Target, a DUF1659 domain-containing protein from Caldicellulosiruptor owensensis: MPAKPLTGSLQLKLENGTTSTGRIRFKTLSYDIKPNAQDVDVYQVGQAIASLQSKPLYTIIRSNNFELLY

Starting antibody Fv: VH: DVQLVESGGGLVQPGGSRKLSCSASGFNFRVQIMHWVRQAPEKGLEWVAYIIGLTDTAYYADTVKGRFTISRDDPKNTLFLQMTSLRSEDTAMYYCVRADLDLYGELSMFWGQGTTLTVSS VL: DIVMTQATSSVPVTPGESVSISCRSSKSLLNAYGQNHLYWFLQRPGQSPQLLIYRASNRASGVPDRFSGSGSGTAFTLTISRLEAEDVGVYYCMQYTIDSVTFGAGTKLELK

Folding the sequences together gives this model.
Amino acid sequence: MPAKPLTGSLQLKLENGTTSTGRIRFKTLSYDIKPNAQDVDVYQVGQAIASLQSKPLYTIIRSNNFELLY
Amino acid sequence: DVQLVESGGGLVQPGGSRKLSCSASGFNFRVQIMHWVRQAPEKGLEWVAYIIGLTDTAYYADTVKGRFTISRDDPKNTLFLQMTSLRSEDTAMYYCVRADLDLYGELSMFWGQGTTLTVSS
Amino acid sequence: DIVMTQATSSVPVTPGESVSISCRSSKSLLNAYGQNHLYWFLQRPGQSPQLLIYRASNRASGVPDRFSGSGSGTAFTLTISRLEAEDVGVYYCMQYTIDSVTFGAGTKLELK
């Protein structure tokens, strides 16, 4: 077994105003997710959370973690 | 068809505990945000809690924080509300609710029939 | 939690009149894009709540144009022009955000 999946994360980057030069500021929300969750379901959950936000969704990011086994 | 069926209500003494259940069918339960909403006799609606799918992240009304726990069993399509330290003001009809916001902020709600909890000596 | 206050609990009404219902929030519901996360519902006797107004001023699908919402920030108003007998029931304002959902206590419209 080359790698053991661990708890991953679901991150939402939300637009959070602009800098004085016009660059978009971001606020990132992060949620722990189950290691075996399918990408399509994780994306659906991300969209559901985004629908509750006052700030516009910029992107959804999934991060996976693995314990390396020898 | 979306169906939500609550159970587990009844008479409980003050300070007691009770677990409510909601059996869900007709939709992909594991990805849905699910809610408990209550309505005391002859009174208004009060949101109790909701839980986000896949993450088990939950949010609670201030009136129930520390006493109530919302949880889900996704393989069994079942939502739960574990209630402890019950008070007379917790007497209400408890509804299992699916509430969806679309991209334009329009809300769709699906309500169960409710289960009655009575907290009385 | 954000507290939603509907100061008036009951309003006796006559069909044909115009009625306004007020709601206040303890915190601004206005986002950076000028949108208010405020919703109005009608609960008729024995029925589930029906959405009337979303984002403070937009009528939901199938809702007659005699219903209108206004206000921003912390103060909101639902106005019913030319009230009909079927419009009786309890009107709730609600906010729904990632942290919480809160209802006002409701304002009941009753026929005189």

The site centers on a helical stretch of the target from Asp41 to Leu52, flanked by strand residue Tyr31 and loops carrying Lys34 and Ser54. Numbering is sequential along each chain, not by an antibody scheme. All structures and outcomes here come from computation, not experiment. Each variant is built on and compared with the template, the best design so far.

## Variant 1

Problem: After heavy-chain asparagine 28 to glutamine and leucine 54 to glycine, does predicted binding go down?

Solution: Yes, sharply. Leu54 rests against target Ala37, Asp41, Val42 and Val45, while Asn28 only grazes the target. The variant has no reliable pose. Glycine probably leaves that largely hydrophobic patch uncovered, though neither mutation is tested alone.

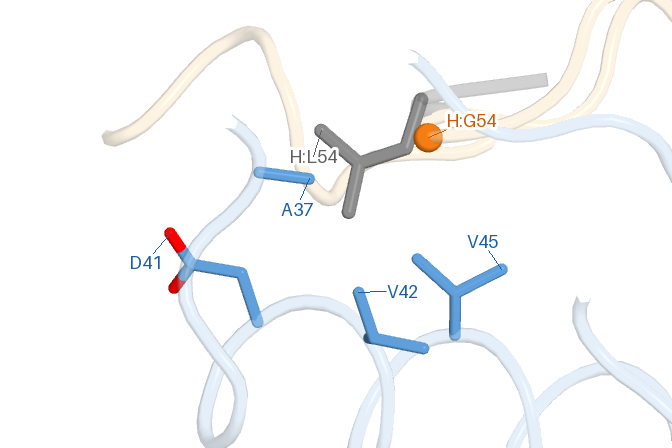
Heavy-chain leucine 54 (gray) to glycine (orange), with target Ala37, Asp41, Val42 and Val45 in blue. Dashes in these pictures mark polar contacts in a single prediction; the discussion ignores those that don't recur across predictions.

## Variant 2

Problem: With heavy-chain isoleucine 33 to threonine and leucine 101 to phenylalanine, is binding tighter, looser or the same?

Solution: Looser, by prediction. Phe101 keeps leucine's contacts with target Ser51 and Leu52, but the smaller, polar Thr33 loses target Ala48. The salt bridge from heavy-chain Arg30 to target Asp41 also disappears. These losses may outweigh new contacts elsewhere.

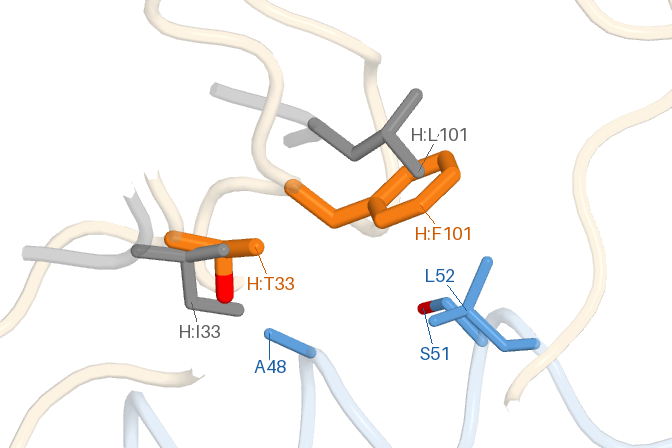
Heavy-chain isoleucine 33 to threonine and leucine 101 to phenylalanine, overlaid near target Ala48, Ser51 and Leu52.

## Variant 3

Problem: Is heavy-chain isoleucine 52 to tyrosine with light-chain isoleucine 98 to tyrosine worth pursuing?

Solution: No, it is predicted to bind far worse. Ile52 touches target Ile49, and Ile98 lies against target Leu52 and Gln53, forming a backbone hydrogen bond with the former. No convincing pose emerges, perhaps because the rings crowd these positions.

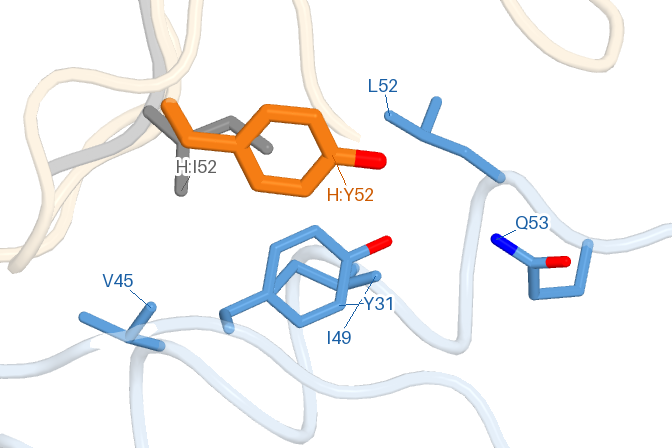
Heavy-chain isoleucine 52 to tyrosine, overlaid on the template's pose near target Tyr31, Val45 and Ile49.

## Variant 4

Problem: Do heavy-chain leucine 101 to serine and light-chain isoleucine 98 to valine lower predicted binding?

Solution: Yes, it drops. Val98 preserves isoleucine's contacts, but Ser101 only brushes target Ser51 and Leu52, where leucine packs. Lost hydrophobic bulk at heavy-chain 101 seems the likelier cause.

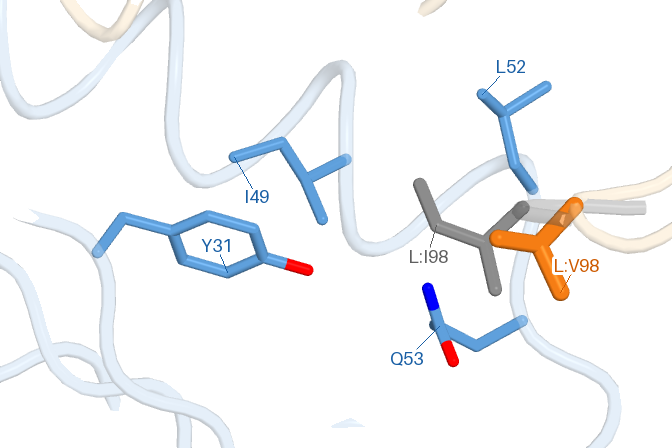
Light-chain isoleucine 98 to valine, near target Tyr31, Ile49, Leu52 and Gln53.

## Variant 5

Problem: What is the verdict on heavy-chain threonine 55 to leucine with light-chain histidine 37 to asparagine?

Solution: Looser predicted binding. In the template, Thr55 meets target Tyr31 and His37 meets target Ser54. The variant cannot be placed confidently, so the cause stays open.

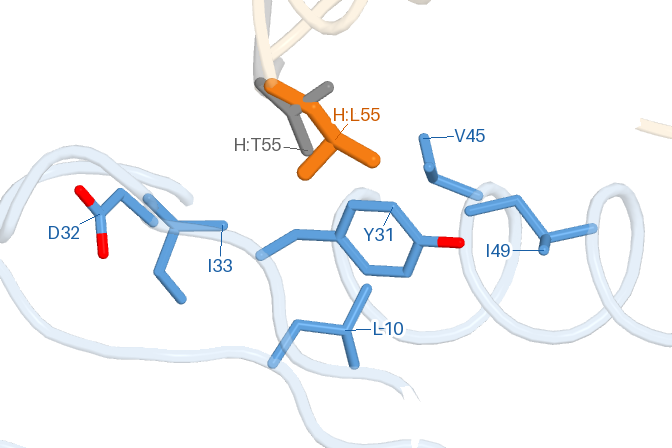
Heavy-chain threonine 55 to leucine, near target Tyr31, Asp32 and Ile33.

## Variant 6

Problem: Is heavy-chain aspartate 102 to asparagine with light-chain asparagine 31 to arginine worth keeping?

Solution: Yes, it is predicted to bind better and becomes the template. Arg31 still touches target Ser54, though without asparagine's hydrogen bond. Asn102, like aspartate, grazes target Ser51, and heavy-chain Leu103 gains contact with target Ala50. That packing or the more positive charge may help.

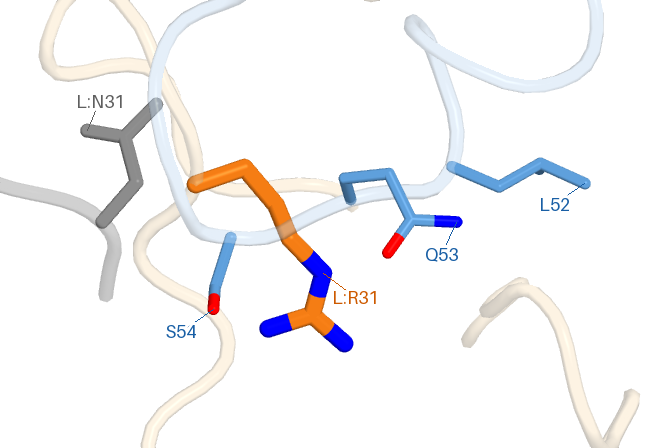
Light-chain asparagine 31 to arginine, overlaid near target Leu52, Gln53 and Ser54.

## Variant 7

Problem: After heavy-chain valine 31 to histidine and threonine 57 to tryptophan, does modelled binding fall?

Solution: Yes, it falls. Val31 covers target Asp41, Gln44 and Val45, whereas His31 keeps only Asp41, suggesting a poorer fit to the helix. Trp57 touches target Tyr31, as threonine already does.

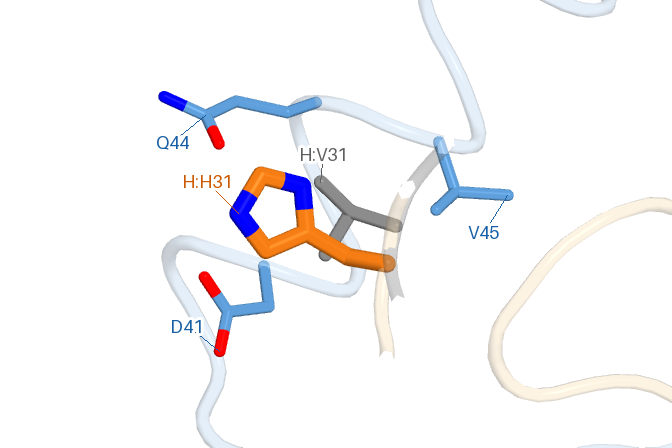
Heavy-chain valine 31 to histidine, near target Asp41, Gln44 and Val45.

## Variant 8

Problem: Do light-chain arginine 31 to asparagine and threonine 97 to serine leave binding tighter, looser or the same?

Solution: Looser, as computed. Asn31 still meets target Ser54, and Ser97, like threonine, skims target Leu52, so contacts do not explain it. The reversal hints that arginine helps, but the second mutation clouds this.

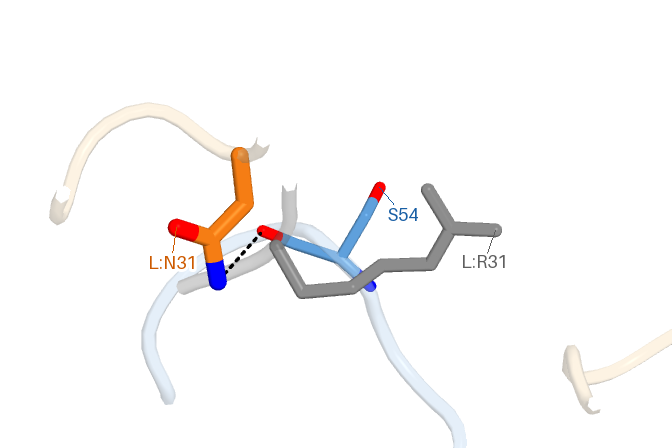
Light-chain arginine 31 to asparagine, overlaid beside target Ser54.

## Variant 9

Problem: Is heavy-chain asparagine 28 to glutamate with glycine 53 to arginine worth pursuing?

Solution: No, predicted binding is far worse, with no dependable pose. In this template Asn28 hydrogen-bonds to target Asp41, which glutamate could repel. Gly53 lightly touches target Val45, and its loop may not accommodate arginine.

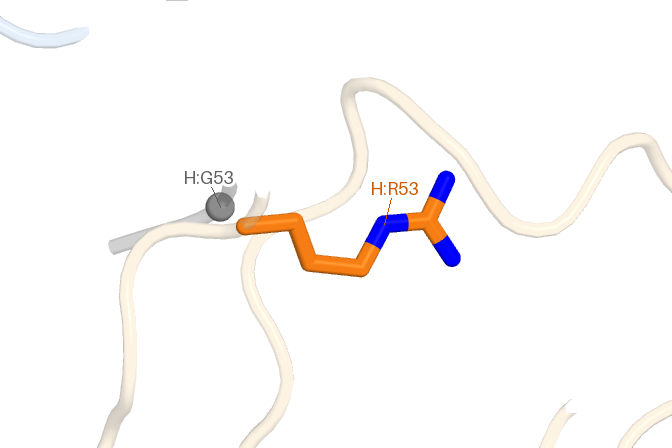
Heavy-chain glycine 53 to arginine, with no target residue close enough to draw.

## Variant 10

Problem: After heavy-chain glutamate 106 to methionine and methionine 109 to alanine, does predicted binding go down?

Solution: No, it goes up, and this variant becomes the template. Neither position steadily touches the target, before or after, so the effect may be an indirect reshaping of their loop, CDR-H3. There, Leu101 trades target Ser51 for Ala48, the Asn102 backbone hydrogen-bonds to target Ser51, and Leu103 reaches target Leu57.

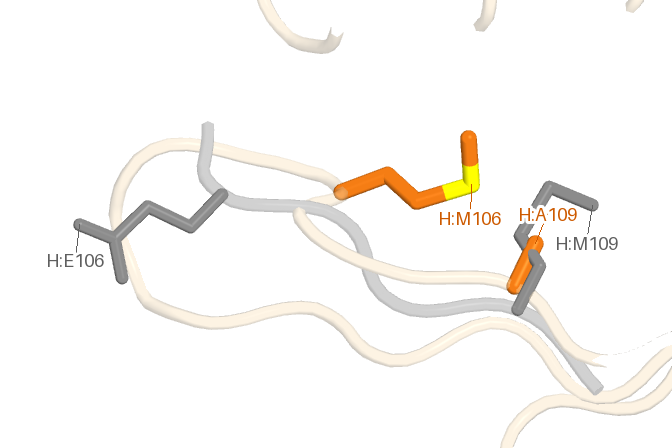
Heavy-chain glutamate 106 to methionine and methionine 109 to alanine, overlaid with no target residue close enough to draw.

## Variant 11

Problem: What is the verdict on heavy-chain leucine 54 to phenylalanine with light-chain tyrosine 96 to arginine?

Solution: Looser modelled binding. Phe54 retains leucine's contacts, including a backbone hydrogen bond with target Lys34. Arg96 still meets target Leu52, but a charge probably suits that nonpolar side chain less than a ring does. Light-chain Arg31 also loses target Ser54.

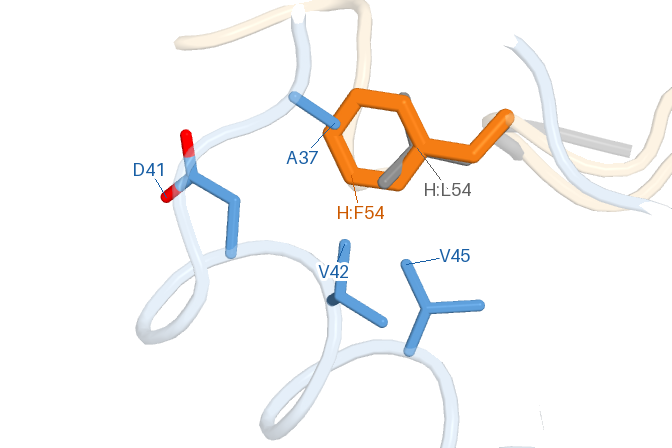
Heavy-chain leucine 54 to phenylalanine, near target Ala37, Asp41, Val42 and Val45.

## Variant 12

Problem: Is heavy-chain arginine 30 to phenylalanine with leucine 103 to arginine worth pursuing?

Solution: Not for predicted binding, which is about unchanged, so the template stays. Phe30 settles against target Asp41, whereas Arg30 only skims the preceding loop. Arg103 exchanges target Leu57 for Gln47. Gain and loss may cancel.

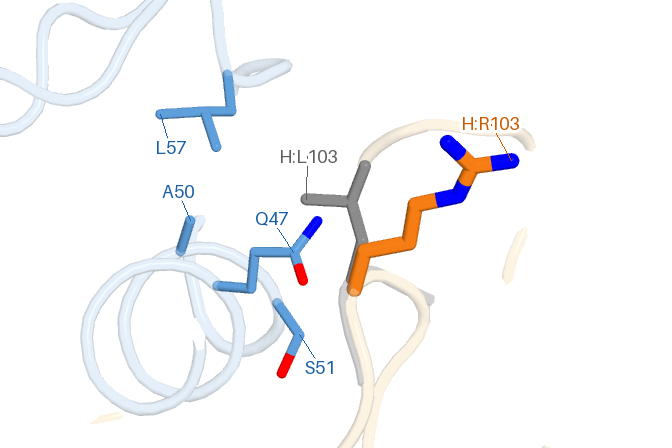
Heavy-chain leucine 103 to arginine, near target Gln47, Ala50, Ser51 and Leu57.

## Variant 13

Problem: Do heavy-chain isoleucine 33 to lysine and leucine 54 to tyrosine reduce predicted binding?

Solution: Yes, greatly, and no trustworthy pose remains. Ile33 lies at the edge of target Ala48 and Leu52, probably poor company for a charge. Tyrosine may also push a hydroxyl into leucine's place against target Val42 and Val45.

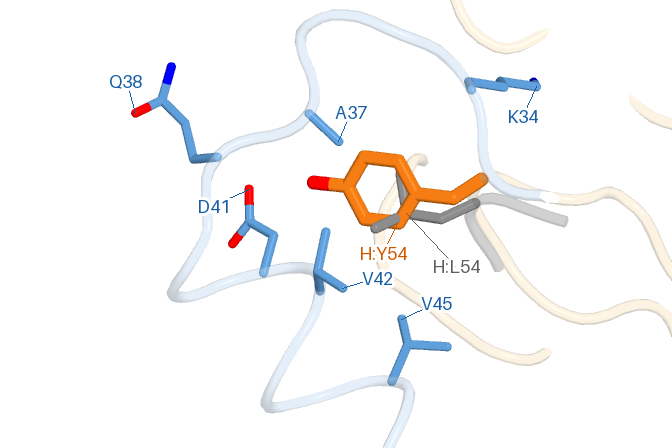
Heavy-chain leucine 54 to tyrosine, overlaid on the template's pose near target Ala37, Asp41, Val42 and Val45.

## Variant 14

Problem: With heavy-chain aspartate 56 to serine and glycine 105 to serine, is binding tighter, looser or the same?

Solution: Far looser, by prediction, with an uncertain pose. Asp56 only grazes target Lys34, and Gly105 target Ser51, too little to explain the drop. Glycine may permit a loop shape that serine resists.

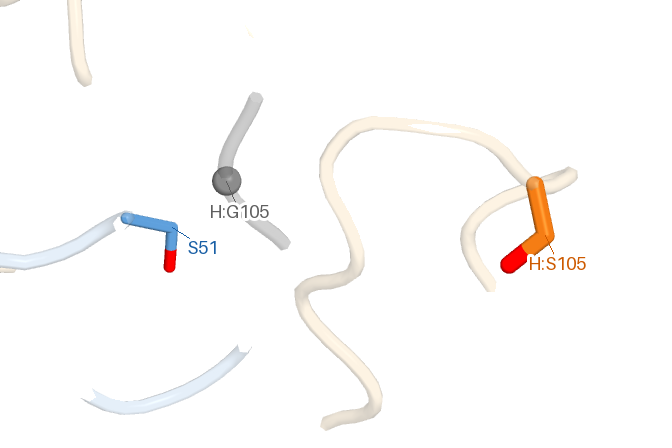
Heavy-chain glycine 105 to serine, overlaid on the template's pose beside target Ser51.

## Variant 15

Problem: Is heavy-chain arginine 30 to tyrosine with aspartate 56 to tyrosine worth keeping?

Solution: Not for binding, which is expected to stay about level, so the template stands. Replacing faint contacts, Tyr30 packs and hydrogen-bonds with target Asp41, and Tyr56 does both with target Lys34. Losses may offset this: Lys34 gives up its bonds to heavy-chain Leu54 and Asp74, and heavy-chain Thr57 leaves target Tyr31.

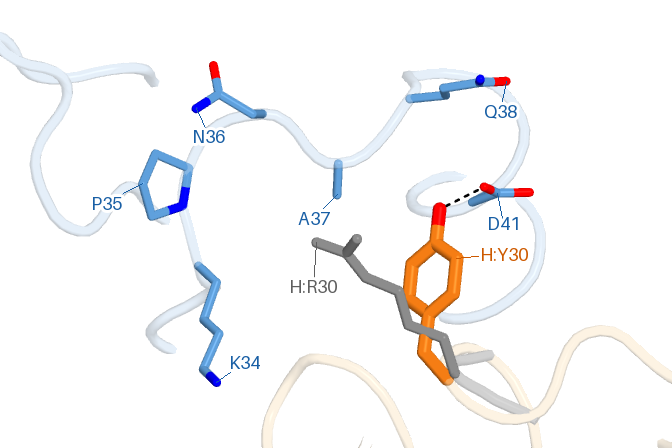
Heavy-chain arginine 30 to tyrosine, near target Lys34, Pro35, Asn36, Ala37 and Asp41.

## Variant 16

Problem: After heavy-chain threonine 57 to isoleucine and light-chain tyrosine 96 to serine, does computed binding fall?

Solution: Yes, steeply. Ile57 keeps the contact with target Tyr31, but Ser96 hardly reaches target Leu52, and light-chain Arg31 loses target Ser54. Removing the ring against Leu52 is the likelier cause.

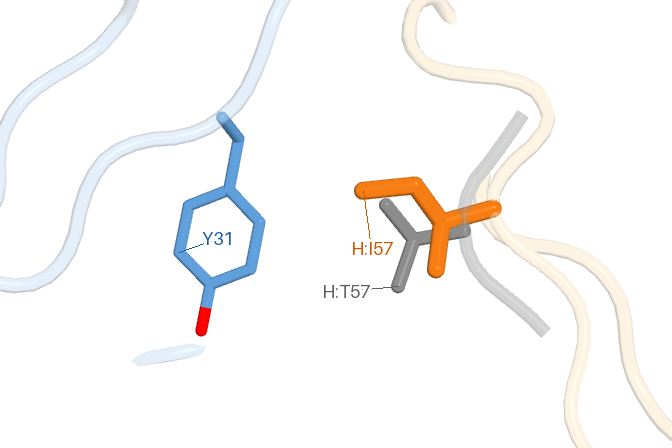
Heavy-chain threonine 57 to isoleucine, beside target Tyr31.

## What the target wants

The best design is variant 10: VH: DVQLVESGGGLVQPGGSRKLSCSASGFNFRVQIMHWVRQAPEKGLEWVAYIIGLTDTAYYADTVKGRFTISRDDPKNTLFLQMTSLRSEDTAMYYCVRADLNLYGMLSAFWGQGTTLTVSS VL: DIVMTQATSSVPVTPGESVSISCRSSKSLLRAYGQNHLYWFLQRPGQSPQLLIYRASNRASGVPDRFSGSGSGTAFTLTISRLEAEDVGVYYCMQYTIDSVTFGAGTKLELK

It carries heavy-chain Asn102, Met106 and Ala109 and light-chain Arg31. It is predicted to bind far better than the start, with moderate confidence in its interface.

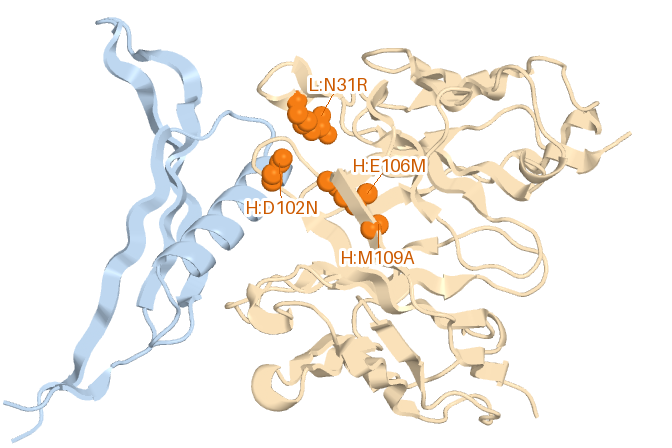
The final complex, with the target pale blue, the binder pale orange and mutated side chains as orange spheres.

Because mutations come in pairs, preferences at single positions are inferences. The predictions favor nonpolar cover along the target helix: heavy-chain Leu54 on target Val42 and Val45, heavy-chain Ile52 on target Ile49, and heavy-chain Leu101 with light-chain Tyr96 and Ile98 around target Leu52. Compact heavy-chain Val31 and long, positive light-chain Arg31 appear to suit the edges. Hydrogen bonds involving backbone atoms reach target Lys34, Ser51, Leu52 and Leu57, and acidic heavy-chain Asp74 pairs with Lys34.

The predictions also favor uncharged heavy-chain 102 and 106 alongside Ala109, and tolerate aromatic residues at heavy-chain 30. They argue against shrinking the hydrophobic anchors, swapping heavy-chain Ile52 or Leu54 for rings, placing charges against the side chain of target Leu52, and replacing heavy-chain Gly53 or Gly105.